# Shaping a nanobody against a YbhB/YbcL family protein

The starting design is a nanobody of 124 residues, and its modelled position on the target is too uncertain to say what touches what. That target is a YbhB/YbcL family Raf kinase inhibitor-like protein from a Deltaproteobacteria bacterium.

Target sequence: MNLTCSRARRLAAITAITGFAGLAGQAAAFTLSSPAFEPGGTIPQKHTCDGSATARERHAADTNAGVSPALVWRDSPSATKAFALVVDDPDTPTGSYVYWVLYDIPASQTSLSEGVARSEELPDGSKQGRNDFRNPFYQGPCPPRGDPLHRFVFTLYALAAPLDLPPAATKTAVMQAINRHKLGKAELIGQYGR

Starting nanobody: QVQLQESGGGLVQAGGSLRLSCATSTHTSRVYALAWFRQAPGKEREFVAVLMEYFGFTDYANSVKNRFTISRDNAKNTVYLQMNSLKPEDTAVYYCAADEDFKDWDSPSSYANWGQGTQVTVSS

Here is the predicted structure of the unmutated complex.
């Protein structure tokens, strides 16, 4: 009586059910990239203090600002109502020095063009906060000559609501508001040394 | 700990110039914020200028912009404040300050290291 072959066919149906459960966990990750540099790669000079350095351009708070890089993101959380971007150098003596604060980027956007204007408020309704140089705009990387390469961490936060802060808000106020509203974040790291 | 000693204060007529010096006790690394503050009688100590050599950054109080210049001579461990076009309202005790905190450079509470001060008097 050959009963062993008919029992093996019933175990195959259980394997098919296990395979179906695996498809529910494959959500795309929220990612940030730049056409200007690869993740972990070198930030091009045009986006740094060395890209716009003339004697006159080194004067006052505008000196060594550089042109902001283009950024592209995708697969933000579906509940996203706005974005915020913070750029910092974690390789300073204080462990963090903020170079750019941008908030209330419209939820419809998936990119920033290169060269965001040096203005507290932008045409799309987004706003720039004060970086650690007290400027409401992008500051280009300018690590000391002879230091090891510094990392520059671009962190894009997806927000459940606009921060609704005035233009040129302090970094502290912006970060506190981000922490109350964030749904997730995406990071891009570039490096620069001189 | 950095020790600081100001000099170069004195009496000057309006429109004149002075250069203040701040000798540091040792090689302060370029990781220090080096600042000048001033205090007029009966007033709070107020920010004048900062040098954060680490970032290649300087900043000034609006009341002194384009008249005052902060600079450093690393060979002499000395920070300078060049004060031009002086006004009677510039009359104060001027203090040199240093700290590693680069974020709140215009607040006196951010600075752990202070000099004794030097008097600047601008006559009308």
């Amino acid at each position: 009586m050959n009963l062993t072959c008919s029992r093996a066919r019933r175990l195959a149906a259980i394997t098919a059910i296990t395979g179906f459960a695996g498809l529910a966990g494959q959500a795309a990750a929220f990612t940030l990239s730049s056409p200007a540099f690869e993740p972990g790669g070198t930030i091009p000079q045009k986006h740094t203090c060395d890209g716009s350095a003339t004697a006159r351009e080194r004067h006052a708070a505008d000196t060594n600002a550089g042109v902001s890089p283009a950024l592209v993101w995708r697969d933000s959380p579906s509940a996203t109502k706005a974005f915020a971007l913070v750029v910092d150098d974690p390789d300073t003596p204080t462990g963090s020095y903020v170079y750019w604060v941008l908030y209330d980027i419209p939820a419809s956007q998936t990119s920033l063009s290169e060269g965001v204007a040096r203005s507290e408020e932008l045409p799309d309704g987004s706003k720039q906060g004060r970086n650690d140089f007290r400027n409401p705009f992008y500051q280009g990387p300018c690590p000391p000559r002879g230091d090891p390469l510094h990392r520059f961490v671009f962190t894009l936060y997806a927000l459940a609501a606009p921060l609704d802060l005035p233009p040129a808000a302090t970094k502290t106020a912006v970060m506190q508001a981000i922490n109350r509203h964030k749904l997730g974040k995406a990071e891009l790291i570039g490096q620069y040394g001189r | 700990q950095v020790q600081l000693q100001e000099s170069g204060g004195g009496l000057v007529q309006a429109g004149g110039s002075l250069r203040l010096s701040c000798a540091t006790s040792t090689h302060t690394s370029r990781v220090y914020a080096l600042a000048w503050f001033r205090q007029a009688p009966g007033k709070e100590r107020e920010f004048v200028a900062v040098l954060m050599e680490y970032f290649g950054f300087t900043d000034y109080a609006n009341s002194v912009k384009n008249r005052f210049t902060i600079s450093r001579d690393n060979a002499k461990n000395t920070v300078y404040l060049q004060m031009n076009s002086l006004k009677p309202e510039d009359t104060a005790v001027y203090y040199c300050a240093a700290d590693e905190d680069f974020k709140d450079w215009d607040s006196p509470s951010s600075y752990a290291n202070w000099g004794q001060g030097t008097q600047v008097t601008v006559s009308s």

Every structure and binding outcome here is a computed prediction, with no laboratory measurement behind it. Residues are numbered sequentially along each chain, without an antibody numbering scheme. All replacements are in the binder, and each design is built from and compared with the running best, initially the starting nanobody.

## Around the binding loops

The first design makes the replacement Asp104Thr in CDR3, the third binding loop, where the aspartate has no established partner. Summary for Asp104Thr: a predicted setback. Threonine removes a negative charge and adds a branch near the backbone, but the complex stays unsettled, so contacts cannot explain the loss.

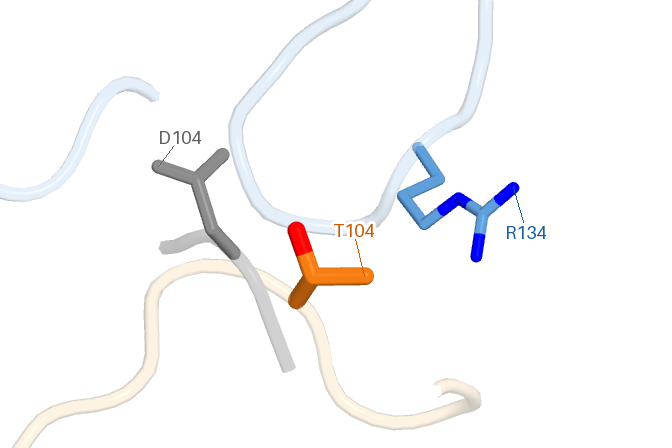
Asp104Thr with target Arg134, showing the old side chain in gray, the new one in orange and the target residue in blue. In every panel, a dashed line is a polar contact in that particular model; the discussion ignores those that don't recur across predictions.

Phe55Gln exchanges a CDR2 ring, whose contacts are likewise unknown, for a polar amide. As long as Phe55Gln is included, the binder is expected to underperform the running best. Its placement is still doubtful, though the result may reflect a need for nonpolar surface here.

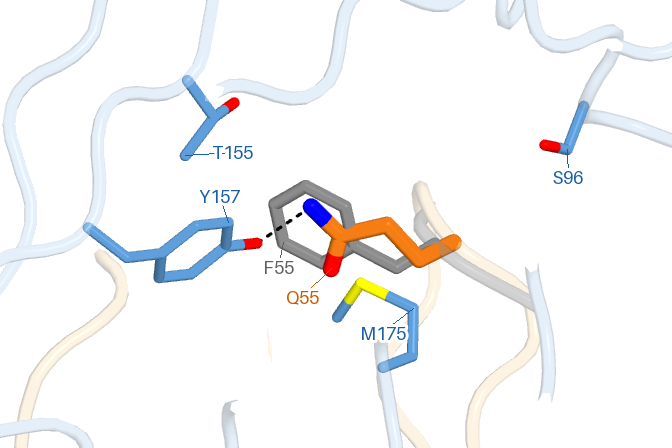
Phe55Gln, with the old binder laid onto the new pose, and target Ser96, Thr155, Tyr157 and Met175.

Phe55Trp puts a larger ring system at the same position. Given Phe55Trp, the model would expect diminished binding. No dependable arrangement emerges, so extra aromatic area alone seems insufficient to seat this nanobody.

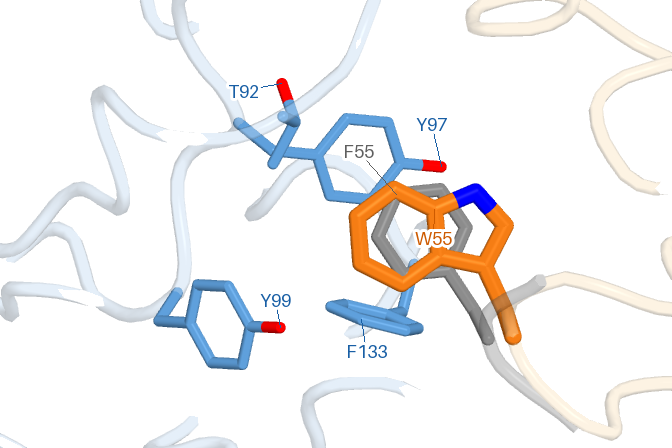
Phe55Trp with target Thr92, Tyr97, Tyr99 and Phe133.

Phe55Leu trades that phenylalanine for a branched, nonpolar side chain. The prediction for Phe55Leu amounts to a setback. The contacts remain unreadable, but hydrophobicity by itself apparently cannot stand in for phenylalanine.

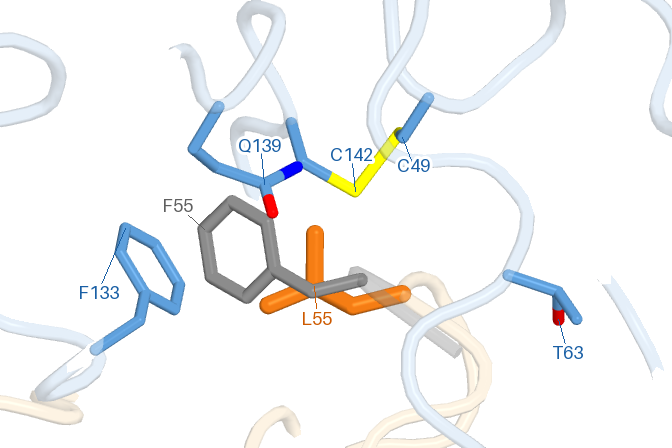
Phe55Leu, with the old binder laid onto the new pose, and target Cys49, Thr63, Phe133, Gln139 and Cys142.

## The CDR1 edge

Arg30Tyr replaces a positive side chain, with no assignable partner, by a neutral aromatic one. With Arg30Tyr included, the binder is predicted to trail the running best. The model again cannot place it reliably and offers no structural explanation. The starting design stands.

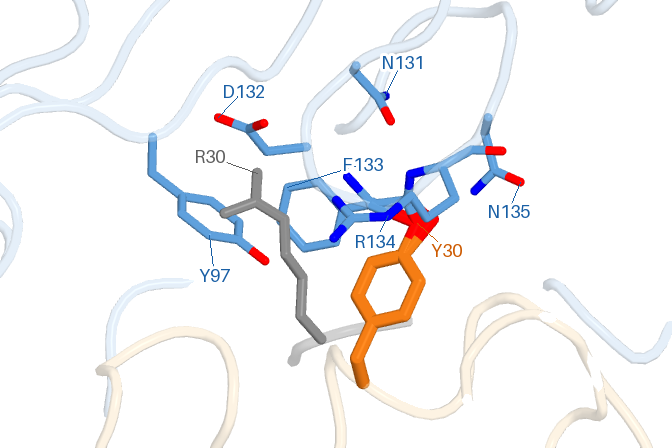
Arg30Tyr, with the old binder laid onto the new pose, and target Tyr97 and Asn131 through Asn135.

Next door, Val31Lys swaps a short nonpolar residue, also without defined contacts, for a long, positive one. Given Val31Lys, the model expects greatly improved binding, and this becomes the running best. The nanobody now takes a definite position, yet Lys31 makes no consistent contact with the target. The benefit may be indirect, perhaps a change in the loop's preferred shape, since lysine tolerates water better and restricts the backbone less than valine.

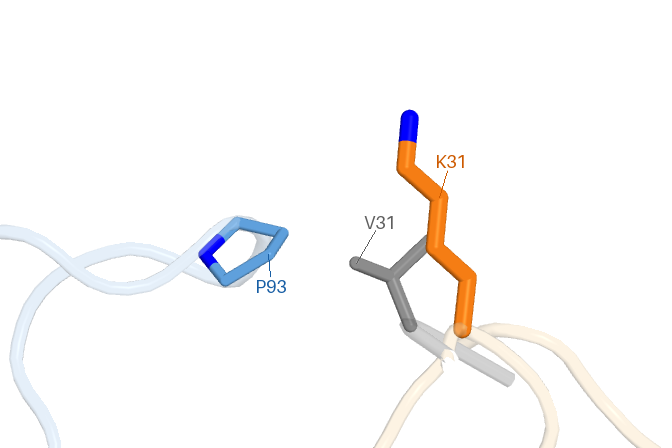
Val31Lys with target Pro93.

In this arrangement, binder Arg30 rests against target Pro144 and forms a salt bridge with target Asp147. Arg30Asn shortens the side chain and removes its charge. Summary for Arg30Asn: a predicted improvement, carried forward with Lys31. Asn30 loses the salt bridge and only grazes Pro144, while binder Lys31 now lies against target Pro93. A compact neighbour may let the lysine settle, which would also fit bulky tyrosine failing to help earlier. An exposed salt bridge can be worth little, because both charges interact well with water anyway.

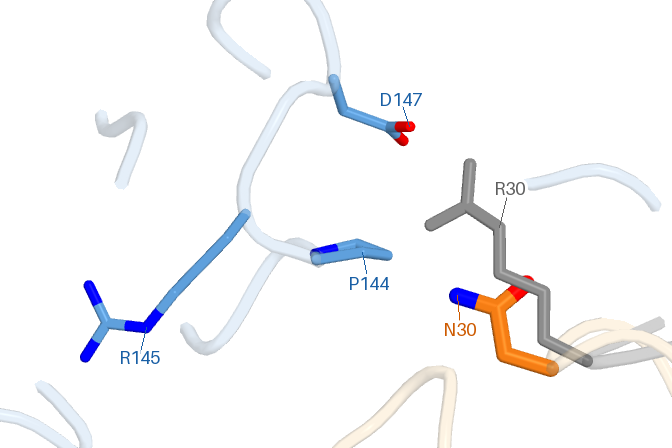
Arg30Asn with target Pro144, Arg145 and Asp147.

## Facing target Tyr97 and Phe133

Phe102Tyr adds a hydroxyl to a CDR3 residue that nestles against target Pro93, Thr94 and Tyr97 and hydrogen bonds to Tyr97 through its backbone. As long as it carries Phe102Tyr, the binder is expected to fall far behind the running best. The model loses its confidence in the docking. Possibly there is no room for the hydroxyl, or no partner to repay it for leaving water.

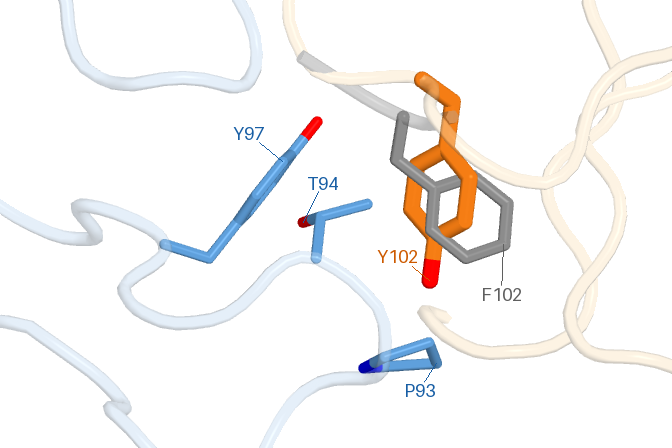
Phe102Tyr with target Pro93, Thr94 and Tyr97.

In CDR2, binder Phe57 leans on target Phe133, and Phe57Arg substitutes a flexible, charged chain. Given Phe57Arg, the model would expect sharply diminished binding. The complex becomes uncertain, suggesting that the meeting of the two rings helps hold it in place.

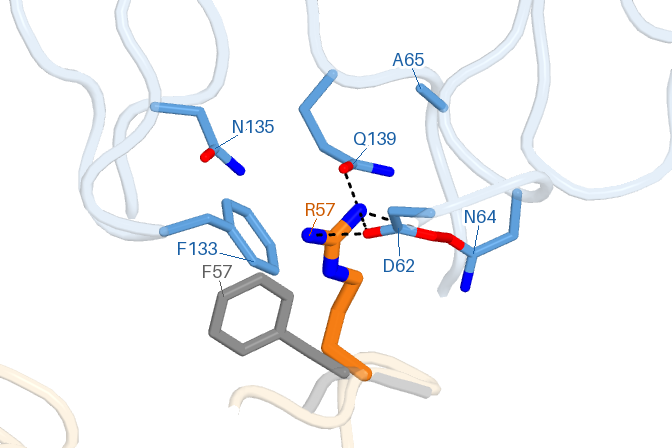
Phe57Arg with target Asp62, Asn64, Ala65, Phe133, Asn135 and Gln139.

Phe102Leu offers target Pro93, Thr94 and Tyr97 a smaller, branched hydrocarbon in place of the ring they touch. In sum, Phe102Leu is a large predicted setback. No trustworthy placement survives. Since leucine is also nonpolar, shape is the likelier problem.

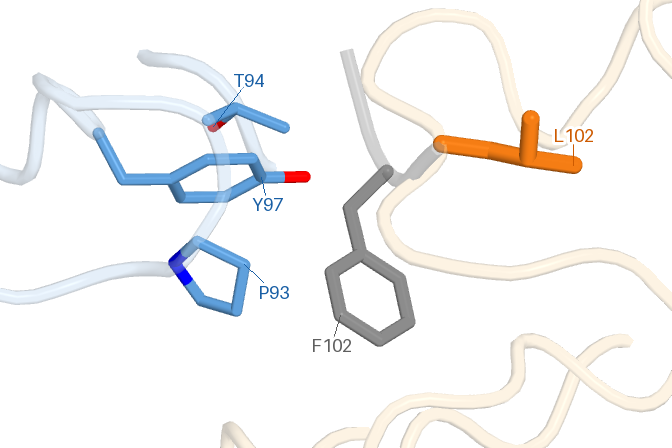
Phe102Leu with target Pro93, Thr94 and Tyr97.

Phe102Met presents the same patch with an unbranched, sulfur-containing chain. With Phe102Met included, the binder is predicted to outbind the running best, and the replacement is kept. Met102 retains the backbone hydrogen bond to target Tyr97 without reproducing the ring's packing. Binder Lys103 gains a hydrogen bond to the backbone of target Ser96, while binder Gly56 loses its backbone bond to target Asn64. Methionine's flexibility may let CDR3 settle in a way that rigid rings and forked leucine do not.

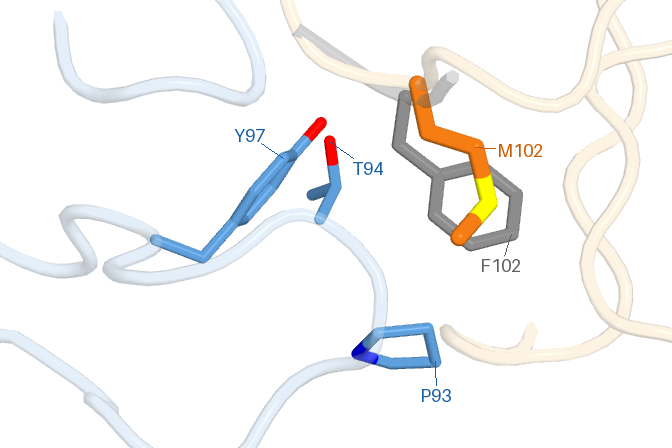
Phe102Met with target Pro93, Thr94 and Tyr97.

## Across the CDR2 and CDR3 face

Tyr54His/Met102Gln/Asp104Glu changes both loops at once. Binder Tyr54 sits against target Pro93, Pro144 and His150, and hydrogen bonds to Asp147 and His150. Binder Met102 has its backbone bond to target Tyr97, and Asp104 just brushes target Arg134. Given all three replacements, the model expects much weaker binding. The new contacts cannot be read with confidence. Histidine's shorter reach or glutamine's polarity could matter, but this design cannot assign blame.

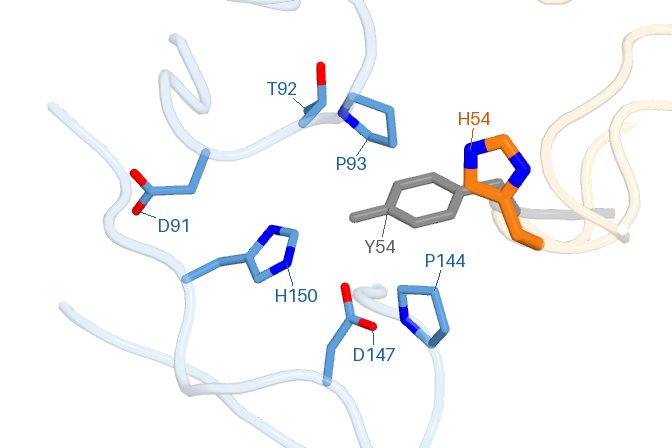
Tyr54His, with the variant laid onto the earlier design's pose, and target Asp91, Thr92, Pro93, Pro144, Asp147 and His150.

Tyr54Ile changes only the tyrosine, putting a branched hydrocarbon opposite the target's two prolines, Asp147 and His150. Summary for Tyr54Ile: a large computed setback. The nanobody no longer has a clear seat. Tyrosine probably does two jobs that isoleucine cannot, supplying a flat face for the prolines and a hydroxyl for the polar residues beside them.

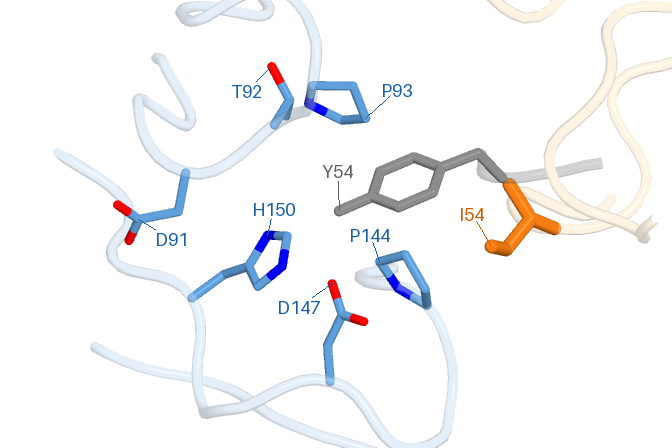
Tyr54Ile with target Asp91, Thr92, Pro93, Pro144, Asp147 and His150.

Binder Phe55 now lies among target Thr92, Tyr97 and Phe133, and Phe55Asn puts a small amide there. As long as Phe55Asn is present, the binder is expected to underperform the running best by a wide margin. Its orientation becomes unreliable. Asparagine likely leaves this largely aromatic patch poorly covered, in keeping with the earlier results for glutamine and leucine.

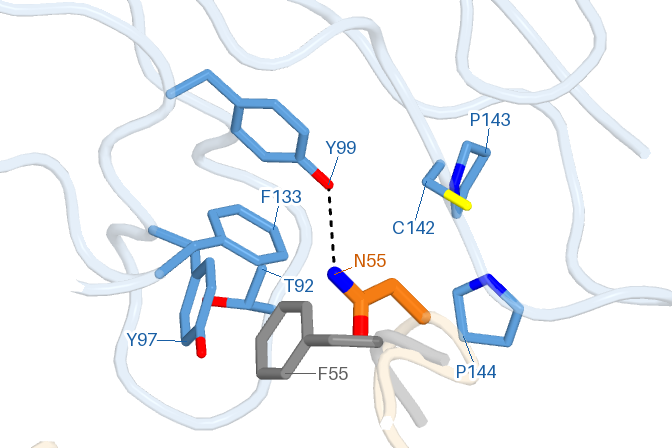
Phe55Asn with target Thr92, Tyr97, Tyr99, Phe133 and Cys142 through Pro144.

Phe57Ile removes the binder ring that meets target Phe133 while keeping the position nonpolar. Given Phe57Ile, the model would expect greatly diminished binding. Ile57 still touches Phe133, but contacts shift elsewhere. Binder Tyr54 loses both its packing and its hydrogen bond with target His150, and binder Lys103 gives up packing against target Thr94 while gaining contact with Asp132. The ring at 57 may therefore help align the wider interface.

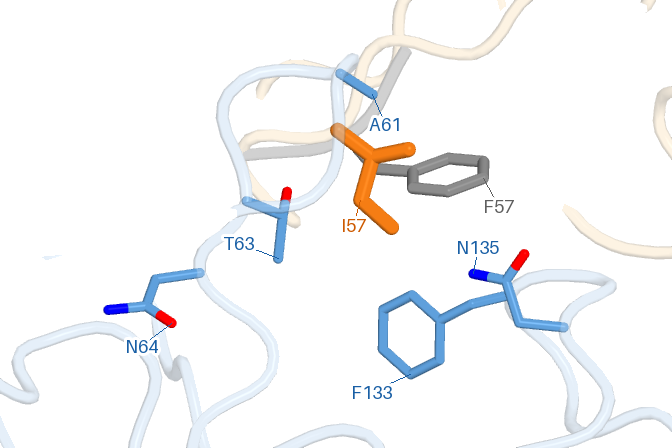
Phe57Ile with target Ala61, Thr63, Asn64, Phe133 and Asn135.

Gly56Asp/Asp104Asn/Ser110Gly alters the periphery. Binder Gly56 skims target Thr63, Asp104 skims target Arg134, and Ser110 has no lasting contact. Taken together, these replacements are a predicted improvement, and all three join the running best. Neither Asp56 nor Gly110 engages the target steadily, and Asn104 still only brushes Arg134. The contacts do not explain the gain, and no single replacement can take the credit.

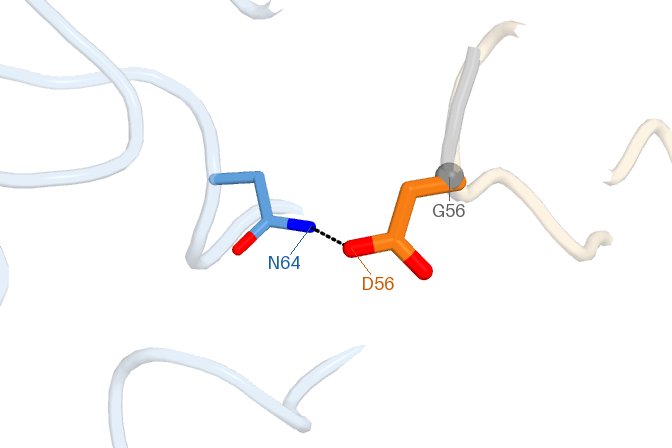
Gly56Asp with target Asn64.

Phe55Trp returns on this background, where the phenylalanine touches target Thr92, Tyr97 and Phe133. With Phe55Trp included, the binder is predicted to track the running best closely, so phenylalanine stays. Trp55 keeps those partners and adds a hydrogen bond to target Tyr99, but binder Met102 loses the packing it has by now made against target Thr94. The gain and loss may cancel. The same replacement is unfavorable in the starting design, a reminder that its effect depends on the surrounding sequence.

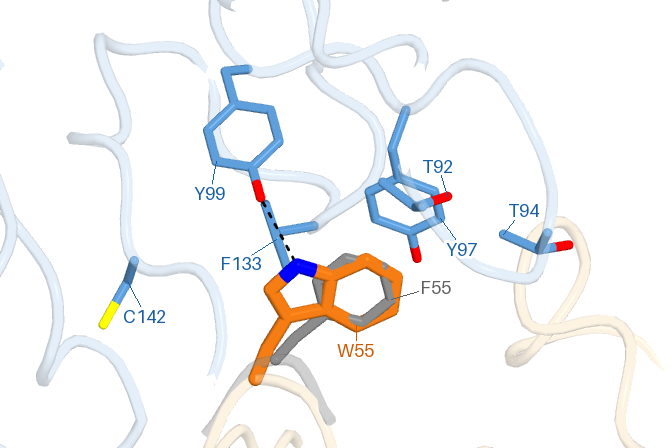
Phe55Trp with target Thr92, Thr94, Tyr97, Tyr99, Phe133 and Cys142.

## The interface as a whole

The best design overall is Arg30Asn/Val31Lys/Gly56Asp/Phe102Met/Asp104Asn/Ser110Gly. It is predicted to bind far better than the start, through a confidently modelled interface.

Final nanobody: QVQLQESGGGLVQAGGSLRLSCATSTHTSNKYALAWFRQAPGKEREFVAVLMEYFDFTDYANSVKNRFTISRDNAKNTVYLQMNSLKPEDTAVYYCAADEDMKNWDSPSGYANWGQGTQVTVSS

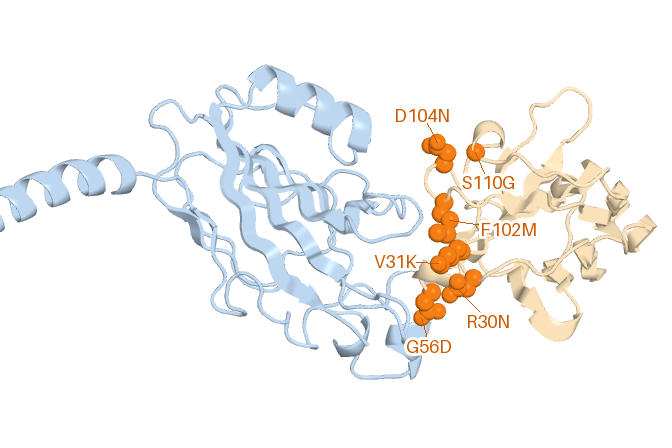
The whole final complex, with the target in pale blue, the binder in pale orange and side chains that differ from the start as orange spheres.

Against this site, made mostly of target loops, the predictions favor an aromatic CDR2. Binder position 54 suits tyrosine, which lies against target Pro93, Pro144 and His150 and hydrogen bonds to Asp147 and His150. Position 55 suits phenylalanine against target Thr92, Tyr97 and Phe133, with tryptophan tolerated once the interface is established. Position 57 suits phenylalanine against target Phe133.

In CDR3, they favor flexible, nonpolar methionine at 102, which in the final complex touches target Thr94 and makes backbone hydrogen bonds to Thr94 and Tyr97. Several neighbours share the modelled interface, though no alternatives to them are tested. Binder Asp101 hydrogen bonds to target Thr94. Binder Lys103 lies along target Thr94 and Tyr97, bonds to the backbone of Thr94 and Ser96, and reaches Arg134 with its own backbone. Binder Trp105 rests on target Phe133 and Arg134 while bonding to Tyr97 and the Asp132 backbone, and binder Asp106 forms a salt bridge with Arg134.

At the binder's edges, the predictions favor lysine at 31, compact asparagine at 30, and Asp56, Asn104 and Gly110 as a set. They argue against removing the rings at 54, 55 or 57, even for other hydrophobic side chains, and against tyrosine or leucine at 102.